# Nanobody designs against a CVNH domain protein

The target was a CVNH domain protein from Ceratobasidium sp. AG-Ba, possibly a single domain of it.

Target sequence: MSFSRNSRNIHLEGDATLVAECERAGGRGFANSTLNLNTCLGNIDGSFKWGQTDYSLTALNVRLEGTVLKARLQRAESAAEFKESQVNLDDHIENHNGQLRYTP

Starting nanobody (VHH), numbered sequentially like the target: EVQLVESGGGVVQPGGSLRLSCAASGSVKGIRRMAWYRQAPGKQRELVALISKGGTTKSADSVKGRFTISRVNAKDTVYLQMNSLRPEDTALYYCYMLTAEGDDFDVYWGQGTLVTVSS

Predicted complex (target, then binder):
């Protein structure tokens, strides 16, 4: 289940830490949870790629708008070229009993 | 005007070590990343290793465990320690620095230092 449907105060700390208050199973209130997106998102030639790592090391202007992560990502063949790119975190981030998790 | 000056390249036998260094010749503000790239004859320039302002590093898979990037925080100097060198590491090695202020960024390249690994 996409995390945004039962999470609140969704924001980014720094360039890579997803932070949210995530509802526990059975409606037992909310837990504070963080997920380091560098563990599950990379930059392949200027595009976000799930299952890769460390996108923020080659990114500029990283921000989260709603659930959509946006950044200027460095291109592989030209280190001076950056591509404006985005990825929806709801596509692969879930709330598992109050904990943010990457699901392949 | 900022210029990046590499040094430390040379000829070395397989299994040997070299240490590359790179320094900015002028005042550089807002350095976000420093890196080393390399270009072998007939190939495209590729990332070897990078280091962020905060000290986090990433290396290409082909050099992991063998090459280490580092920086001196008090100076705009970046190093590449290259160990267990192989003939396929032969390339022109370029220093790279990225500066950013708000939404603006600039990229600086060195002219390169040649590393030749041959028996």
């Amino acid at each position: 289940m996409s995390f945004s449907r039962n999470s609140r105060n969704i924001h980014l700390e720094g360039d890579a830490t997803l932070v949210a208050e995530c509802e526990r199973a059975g409606g037992r209130g909310f837990a504070n949870s963080t997920l380091n997106l560098n563990t599950c998102l990379g930059n392949i030639d200027g595009s976000f790629k799930w299952g890769q790592t460390d996108y923020s090391l080659t990114a500029l202007n990283v921000r989260l708008e709603g659930t959509v992560l946006k950044a200027r990502l460095q291109r592989a063949e030209s280190a001076a070229e950056f591509k404006e790119s985005q990825v929806n975190l709801d596509d692969h981030i879930e709330n598992h009993n109050g904990q943010l998790r990457y699901t392949p | 005007e900022v210029q990046l000056v590499e040094s430390g390249g040379g000829v070395v036998q397989p299994g040997g070590s070299l240490r590359l260094s790179c320094a900015a010749s002028g005042s550089v503000k807002g350095i976000r990343r420093m890196a080393w790239y390399r270009q072998a004859p007939g190939k495209q320039r590729e990332l070897v290793a990078l280091i962020s302002k905060g000290g986090t590093t990433k290396s290409a898979d082909s050099v992991k465990g063998r090459f280490t990037i580092s920086r001196v925080n008090a100076k705009d100097t970046v190093y590449l320690q290259m160990n267990s060198l192989r003939p396929e590491d032969t390339a022109l090695y370029y220093c790279y620095m990225l500066t950013a202020e708000g939404d603006d960024f600039d990229v600086y390249w060195g002219q390169g230092t040649l590393v030749t690994v041959s028996s």

All structures and effects on binding described here were computed, and none was measured.

1. The call for T56M/T57W was a rise in predicted binding. In the binder's CDR2, Thr56 had rested against target Leu57, whereas the longer, flexible Met56 also reached target Asn38 and Asp54. Binder Trp57, like the threonine before it, only grazed target Leu57, and binder Phe105 gained contact with target Ala80. The contacts pointed to methionine's reach as the explanation, although neither change was tested alone. This variant became the parent sequence.

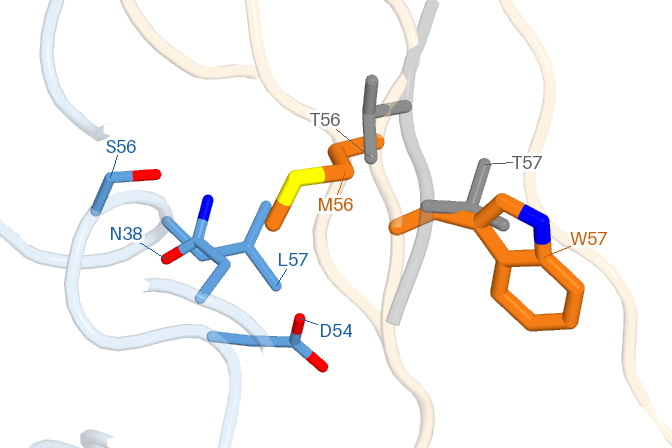
T56M/T57W near target Asn38, Asp54, Ser56 and Leu57, with old side chains in gray, new ones in orange and target residues in blue. Only one of the repeated predictions is pictured each time, with dashes for its possible hydrogen bonds; the text follows the consensus of the predictions, so the two can differ.

2. For L50R/S52W, the predicted effect on binding was strongly unfavorable. In the parent sequence, CDR2 residue Leu50 lay against target Leu57 and Ser52 brushed it. The variant could not be placed reliably on the target. A charge and a bulky ring may have been hard to accommodate beside that leucine, and the pair was discarded.

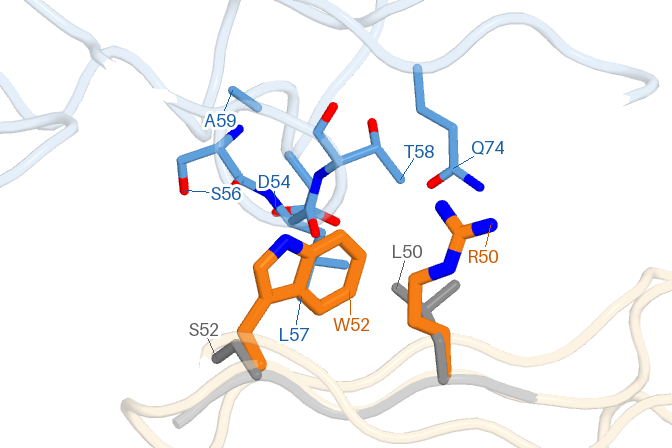
L50R/S52W laid onto the parent's pose, near target Asp54, Ser56, Leu57 and Thr58.

3. With M56I/L98Y, the modelled interaction was severely undermined, and no dependable pose emerged. Isoleucine shortened and branched the side chain that had spanned target Asn38, Asp54 and Leu57. In CDR3, tyrosine put a large, polar-tipped ring where Leu98 had met target Leu60 and Phe82. Either could have spoiled the fit, and neither was kept.

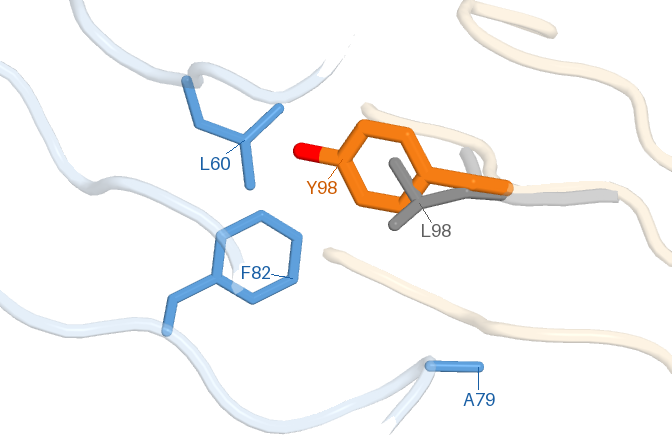
L98Y laid onto the parent's pose, near target Leu60, Ala79 and Phe82.

4. M56N/A100L sent predicted binding down. The short, polar Asn56 gave up methionine's contacts with target Asn38 and Asp54 and only skimmed Leu57. In CDR3, Leu100 settled against target Leu60, which alanine had hardly reached. Binder Arg33 gained a hydrogen bond to the backbone of target Ser56, while binder Phe105 left target Arg72. The losses apparently outweighed the gains, so Met56 and Ala100 stayed.

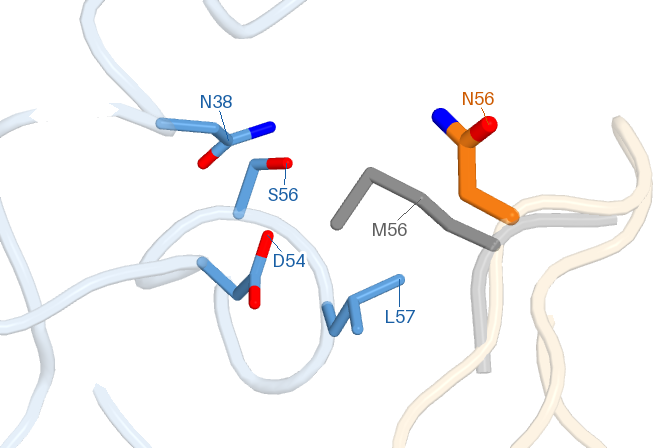
M56N beside target Asn38, Asp54, Ser56 and Leu57.

5. The computed effect of M56N/V107F on binding was highly unfavorable. Asparagine again replaced methionine, and a large ring replaced CDR3 Val107, which had sat against target Ala80. The resulting pose was too uncertain to interpret. Since Asn56 had allowed a defined complex in round 4, crowding by Phe107 was a plausible added cost. The pair was dropped.

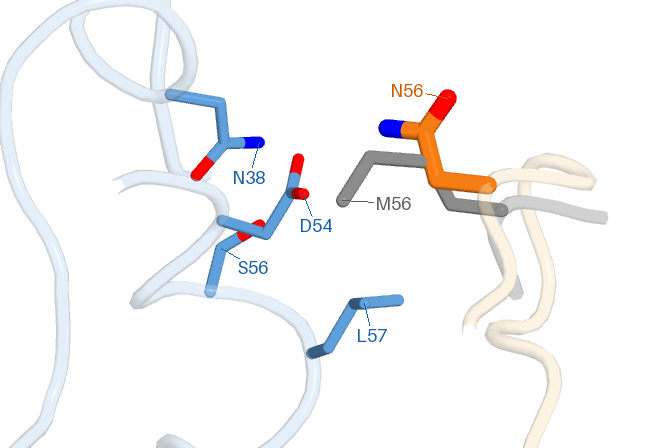
M56N with target Asn38, Asp54, Ser56 and Leu57.

6. Owing to L50Y/S52N, the predicted interaction was greatly weakened. Both CDR2 positions had faced target Leu57, and, as in round 2, changing them together left no trustworthy pose. Both variants had replaced binder Leu50 with something larger and more polar, suggesting a shared cause but leaving the effect of Asn52 unresolved. The parent sequence stood.

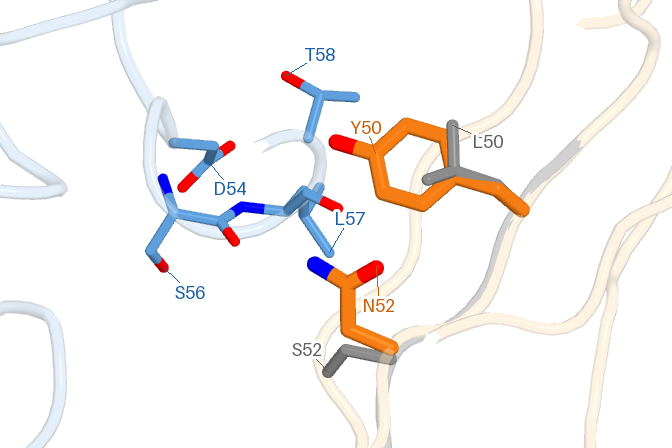
L50Y/S52N superposed on the parent's pose, near target Asp54, Ser56, Leu57 and Thr58.

7. For L50M/D103N, predicted binding came out essentially flat. Binder Met50 preserved the contact with target Leu57 and extended to Thr58, consistent with a site that accepts flexible, nonpolar side chains. In CDR3, Asn103 kept aspartate's main-chain hydrogen bond to target Arg72 and added a bond to Asn61. The extra contacts brought no evident advantage, and the changes were not adopted.

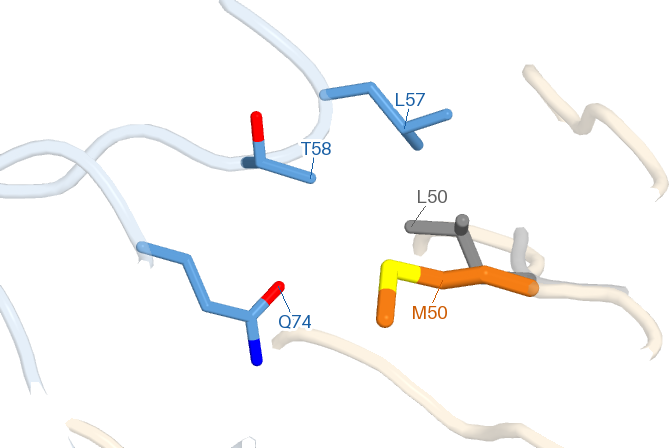
L50M next to target Leu57, Thr58 and Gln74.

8. L98V had an unfavorable effect on computed binding. Binder Leu98 had rested on the hydrophobic side chains of target Leu60 and Phe82, and valine is one carbon shorter. It may have underfilled the site in this parent sequence, but the pose was too doubtful to show that. Leucine was retained.

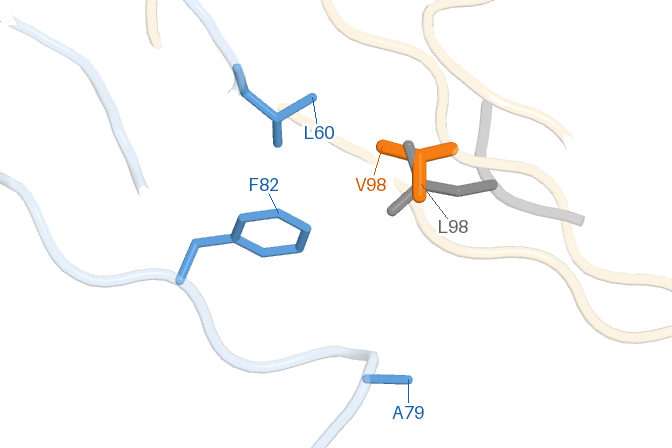
L98V near target Leu60, Ala79 and Phe82.

9. R33Y/F105Y left the modelled interaction about as strong as before. In CDR1, Tyr33 kept arginine's contact with target Thr58 but exchanged a hydrogen bond to the Leu57 backbone for one to Gln74. In CDR3, Tyr105 preserved phenylalanine's packing on target Leu60, Arg72, Ala80 and Phe82 and added a bond to the Ala80 backbone. Binder Met56 lost target Asn38. Gains and losses seemed to cancel, and the parent sequence was unchanged.

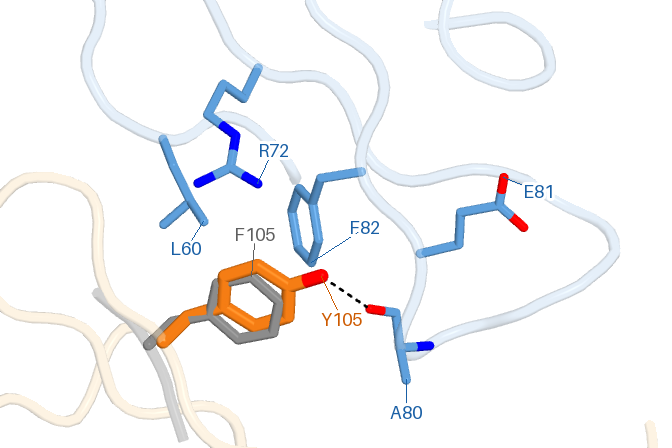
F105Y among target Leu60, Arg72, Ala80, Glu81 and Phe82.

10. The call for R33N was a large rise in predicted binding. Binder Asn33 kept the hydrogen bond to the backbone of target Leu57 while giving up contact with Thr58, and neighboring Arg32 gained a bond to the backbone of target Ala59. Binder Met56 lost target Asn38, and binder Phe105 lost target Ala80. These contacts did not explain so large a gain, though a compact, neutral side chain may have been easier to bury than arginine. R33N was carried forward.

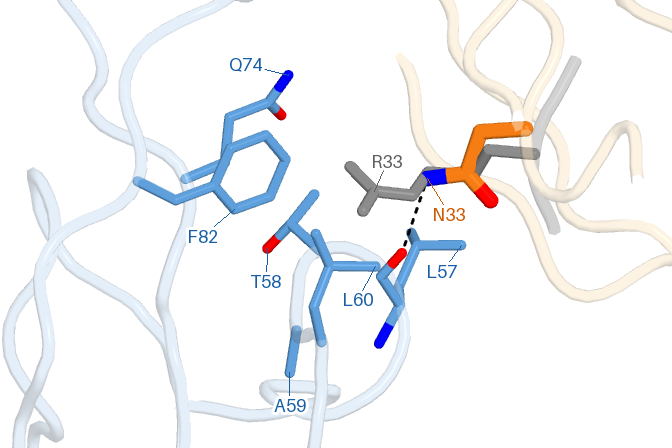
R33N near target Leu57, Thr58, Ala59, Leu60, Gln74 and Phe82.

11. The predicted effect of R32T/L98I on binding was strongly adverse. In CDR1, Arg32 had formed a salt bridge with target Asp15 and hydrogen bonds to the backbone of Ser56 and Ala59. The short, uncharged Thr32 made none of these and merely brushed target Leu60. Binder Ile98 added target Leu60 to its contact with Phe82, while binder Met56 lost target Asp54. Removal of arginine's polar contacts was the likelier cause, and the pair was rejected.

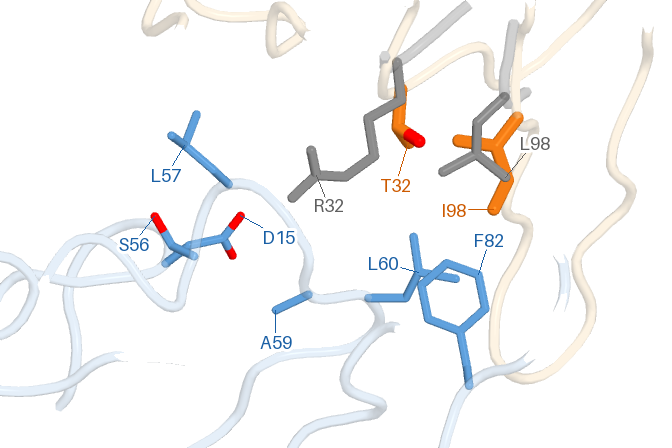
R32T/L98I with target Asp15, Ser56, Ala59, Leu60 and Phe82.

12. As a result of N33I, the modelled interaction was weakened. Isoleucine has no side-chain group that can hydrogen bond, and the bond from binder Asn33 to the backbone of target Leu57 disappeared. Ile33 only grazed target Leu57 and Thr58, apparently offering too little packing in return. The parent sequence kept Asn33.

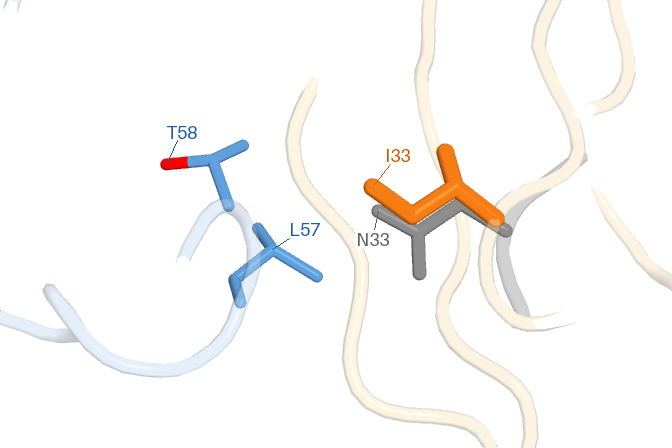
N33I beside target Leu57 and Thr58.

13. With M56K/V107P, predicted binding fell steeply, and the binder's position became uncertain. Lysine put a charge where binder Met56 had lain against target Asp54 and Leu57, and any attraction to the aspartate did not rescue the pair. Proline, replacing the valine next to target Ala80, may have distorted the CDR3 backbone. Neither change was kept.

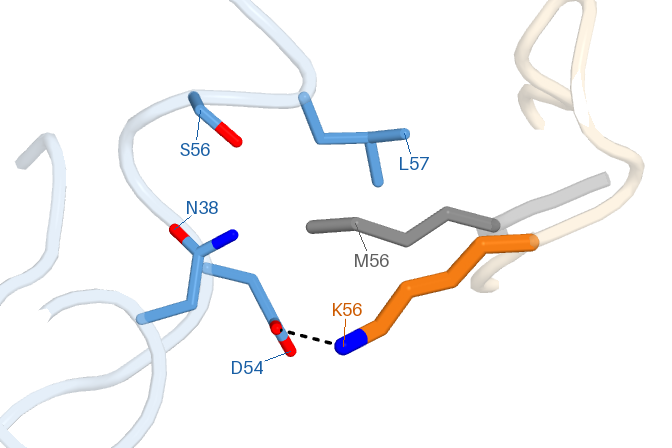
M56K near target Asn38, Asp54, Ser56 and Leu57.

14. N33I/L98V had a favorable effect on predicted binding, although each change had been unfavorable alone (L98V in an earlier parent sequence). Binder Ile33 gave up asparagine's hydrogen bond but now packed against target Thr58 and Phe82, while binder Val98 met target Leu60 as well as Phe82. Framework Tyr37 gained a hydrogen bond to target Gln74, and binder Arg32 lost its bond to target Ala59. The smaller valine may have made room for isoleucine to reach Phe82, so that the two fitted as a hydrophobic unit. This variant became the parent sequence.

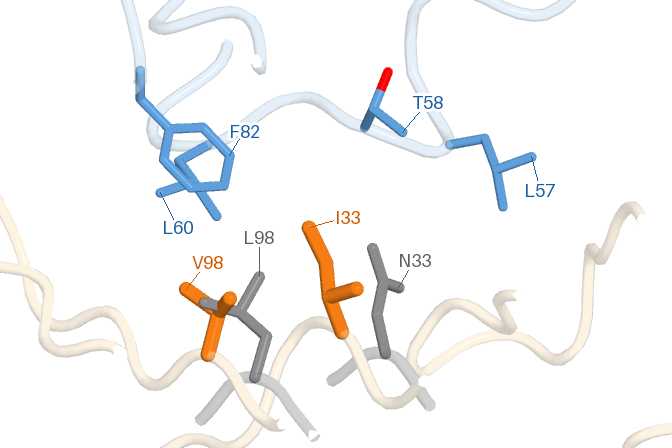
N33I/L98V with target Leu57, Thr58, Leu60 and Phe82.

15. Because of D103L/V107M, the computed interaction was badly undermined. Binder Asp103 had hydrogen bonded to target Asn61 and, through its main chain, to Arg72, whereas the nonpolar Leu103 only skimmed Asn61. Binder Met107 maintained contact with target Ala80, and binder Ser52 gained packing on target Leu57, but binder Tyr37 and Tyr96 both lost their bonds to target Gln74. The loss of polar contacts probably accounted for the decline, and the pair was set aside.

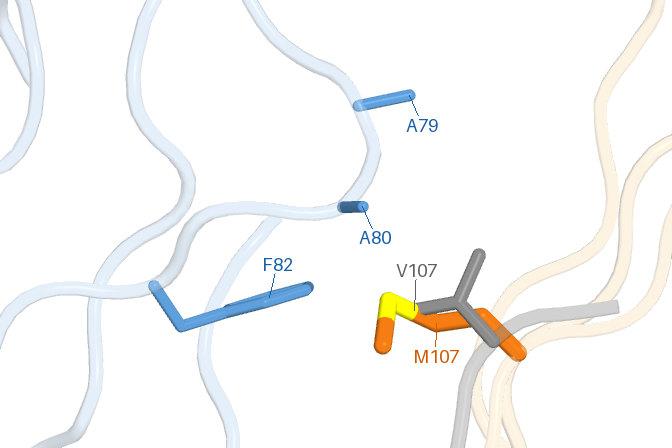
V107M beside target Ala79, Ala80 and Phe82.

16. For S52N/Y96F, predicted binding went up. Binder Ser52 had scarcely reached target Leu57, whereas Asn52 packed against it and hydrogen bonded to the backbone of target Ser56 and Leu57. In CDR3, Phe96 kept the ring contact with target Ala79 but, lacking a hydroxyl, lost the bonds to Gln74 and the Ala79 backbone. The contacts favored asparagine as the source of the gain, though it was not isolated. The result also cast further suspicion on Tyr50 in round 6. Both changes were carried forward.

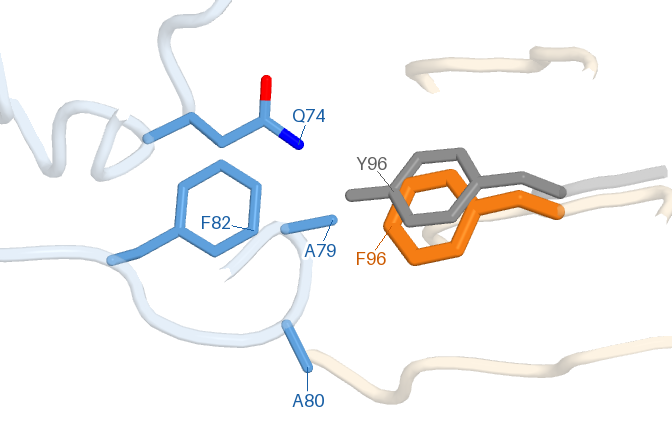
Y96F near target Gln74, Ala79, Ala80 and Phe82.

17. The expected effect of R32F/F105L on binding was markedly unfavorable. Binder Arg32, by now resting only on target Leu60, gave way to a ring that also met Thr58, Ala59 and Phe82. Binder Leu105 retained target Arg72 and Phe82 but lost Leu60. Elsewhere, the binder's Asn52, Val98 and Asp103 lost contact with target Ser56, Leu60 and Asn61, respectively. The new CDR1 packing apparently could not offset these scattered losses, and the parent sequence stood.

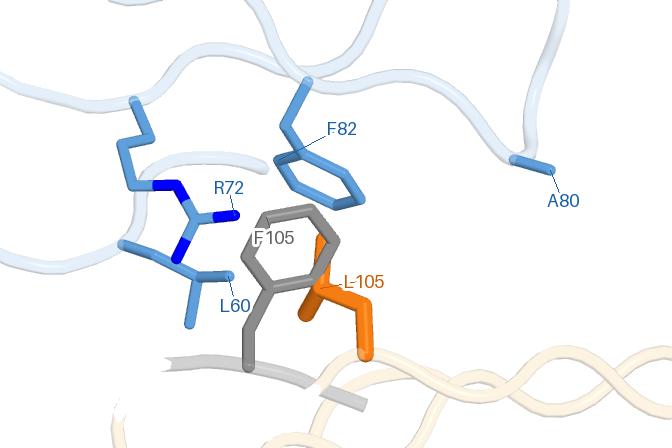
F105L among target Leu60, Arg72, Ala80 and Phe82.

18. Following N52W/F105V, the modelled interaction was greatly weakened, with no credible pose. Tryptophan replaced the small amide that had bonded to the backbone of target Ser56 and Leu57. Valine removed the ring that had spanned target Leu60, Arg72 and Phe82. Too much bulk at one site and too little at the other could each have contributed, and both changes were discarded.

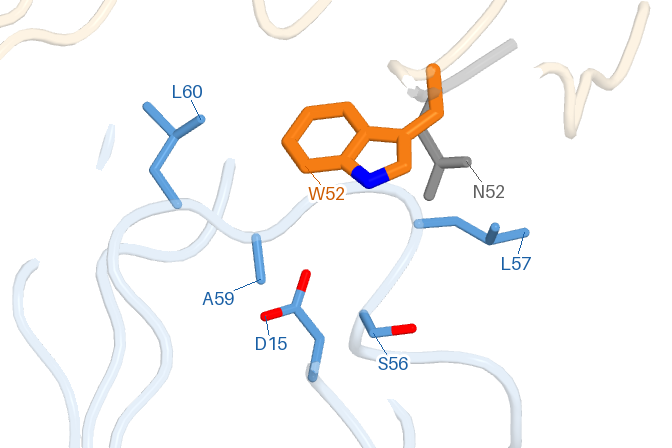
N52W near target Asp15, Ser56, Leu57, Ala59 and Leu60.

19. The call for N52S/K58E was a sharp fall in predicted binding. Serine withdrew the amide of binder Asn52, and glutamate reversed the charge of CDR2 Lys58, which had lain against target Leu57. The complex could not be modelled with any certainty. Earlier parents had tolerated Ser52, so Glu58 was suspect, perhaps through repulsion from target Asp54, which the lysine had touched at the start. The pair was not adopted.

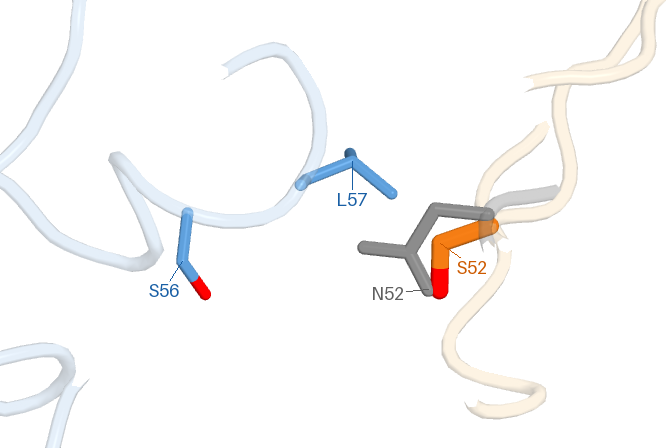
N52S laid onto the parent's pose, beside target Ser56 and Leu57.

The best design overall was that of round 16, which carried R33I/S52N/T56M/T57W/Y96F/L98V. Its predicted binding was far better than that of the starting nanobody, and its interface was modelled with confidence.

Final sequence: EVQLVESGGGVVQPGGSLRLSCAASGSVKGIRIMAWYRQAPGKQRELVALINKGGMWKSADSVKGRFTISRVNAKDTVYLQMNSLRPEDTALYYCFMVTAEGDDFDVYWGQGTLVTVSS

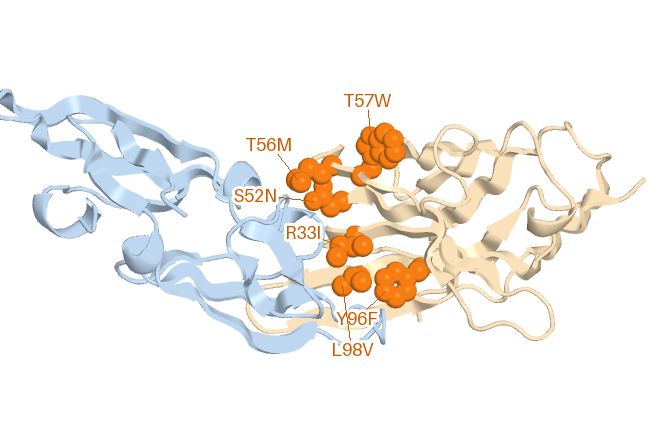
The final complex, with the target in pale blue, the binder in pale orange and side chains that differ from the start as orange spheres.

The predictions favored a binder that covered the target's hydrophobic residues with closely sized side chains. Around helical target Leu57, these were leucine or methionine at binder position 50, methionine at 56 and lysine at 58, with Asn52 bonding to the target backbone. Over target Leu60 and Phe82, the preferred arrangement was Ile33 paired with Val98, flanked by Arg32 and an aromatic ring at 105. With leucine at 98, asparagine was the better partner at 33. Binder Tyr37, Phe96 and Trp109 covered target Ala79, Val107 met Ala80, and a polar aspartate or asparagine at 103 suited target Asn61 and Arg72.

The predictions disfavored variants with arginine or tyrosine at binder position 50, tryptophan at 52, glutamate at 58, tyrosine at 98, leucine at 103 or a smaller aliphatic residue at 105, as well as every replacement tried for Arg32, Met56 and Val107. These changes were made in pairs, so each warning is provisional. Overall, the models favored side chains that fitted with their neighbors over those that simply added contacts.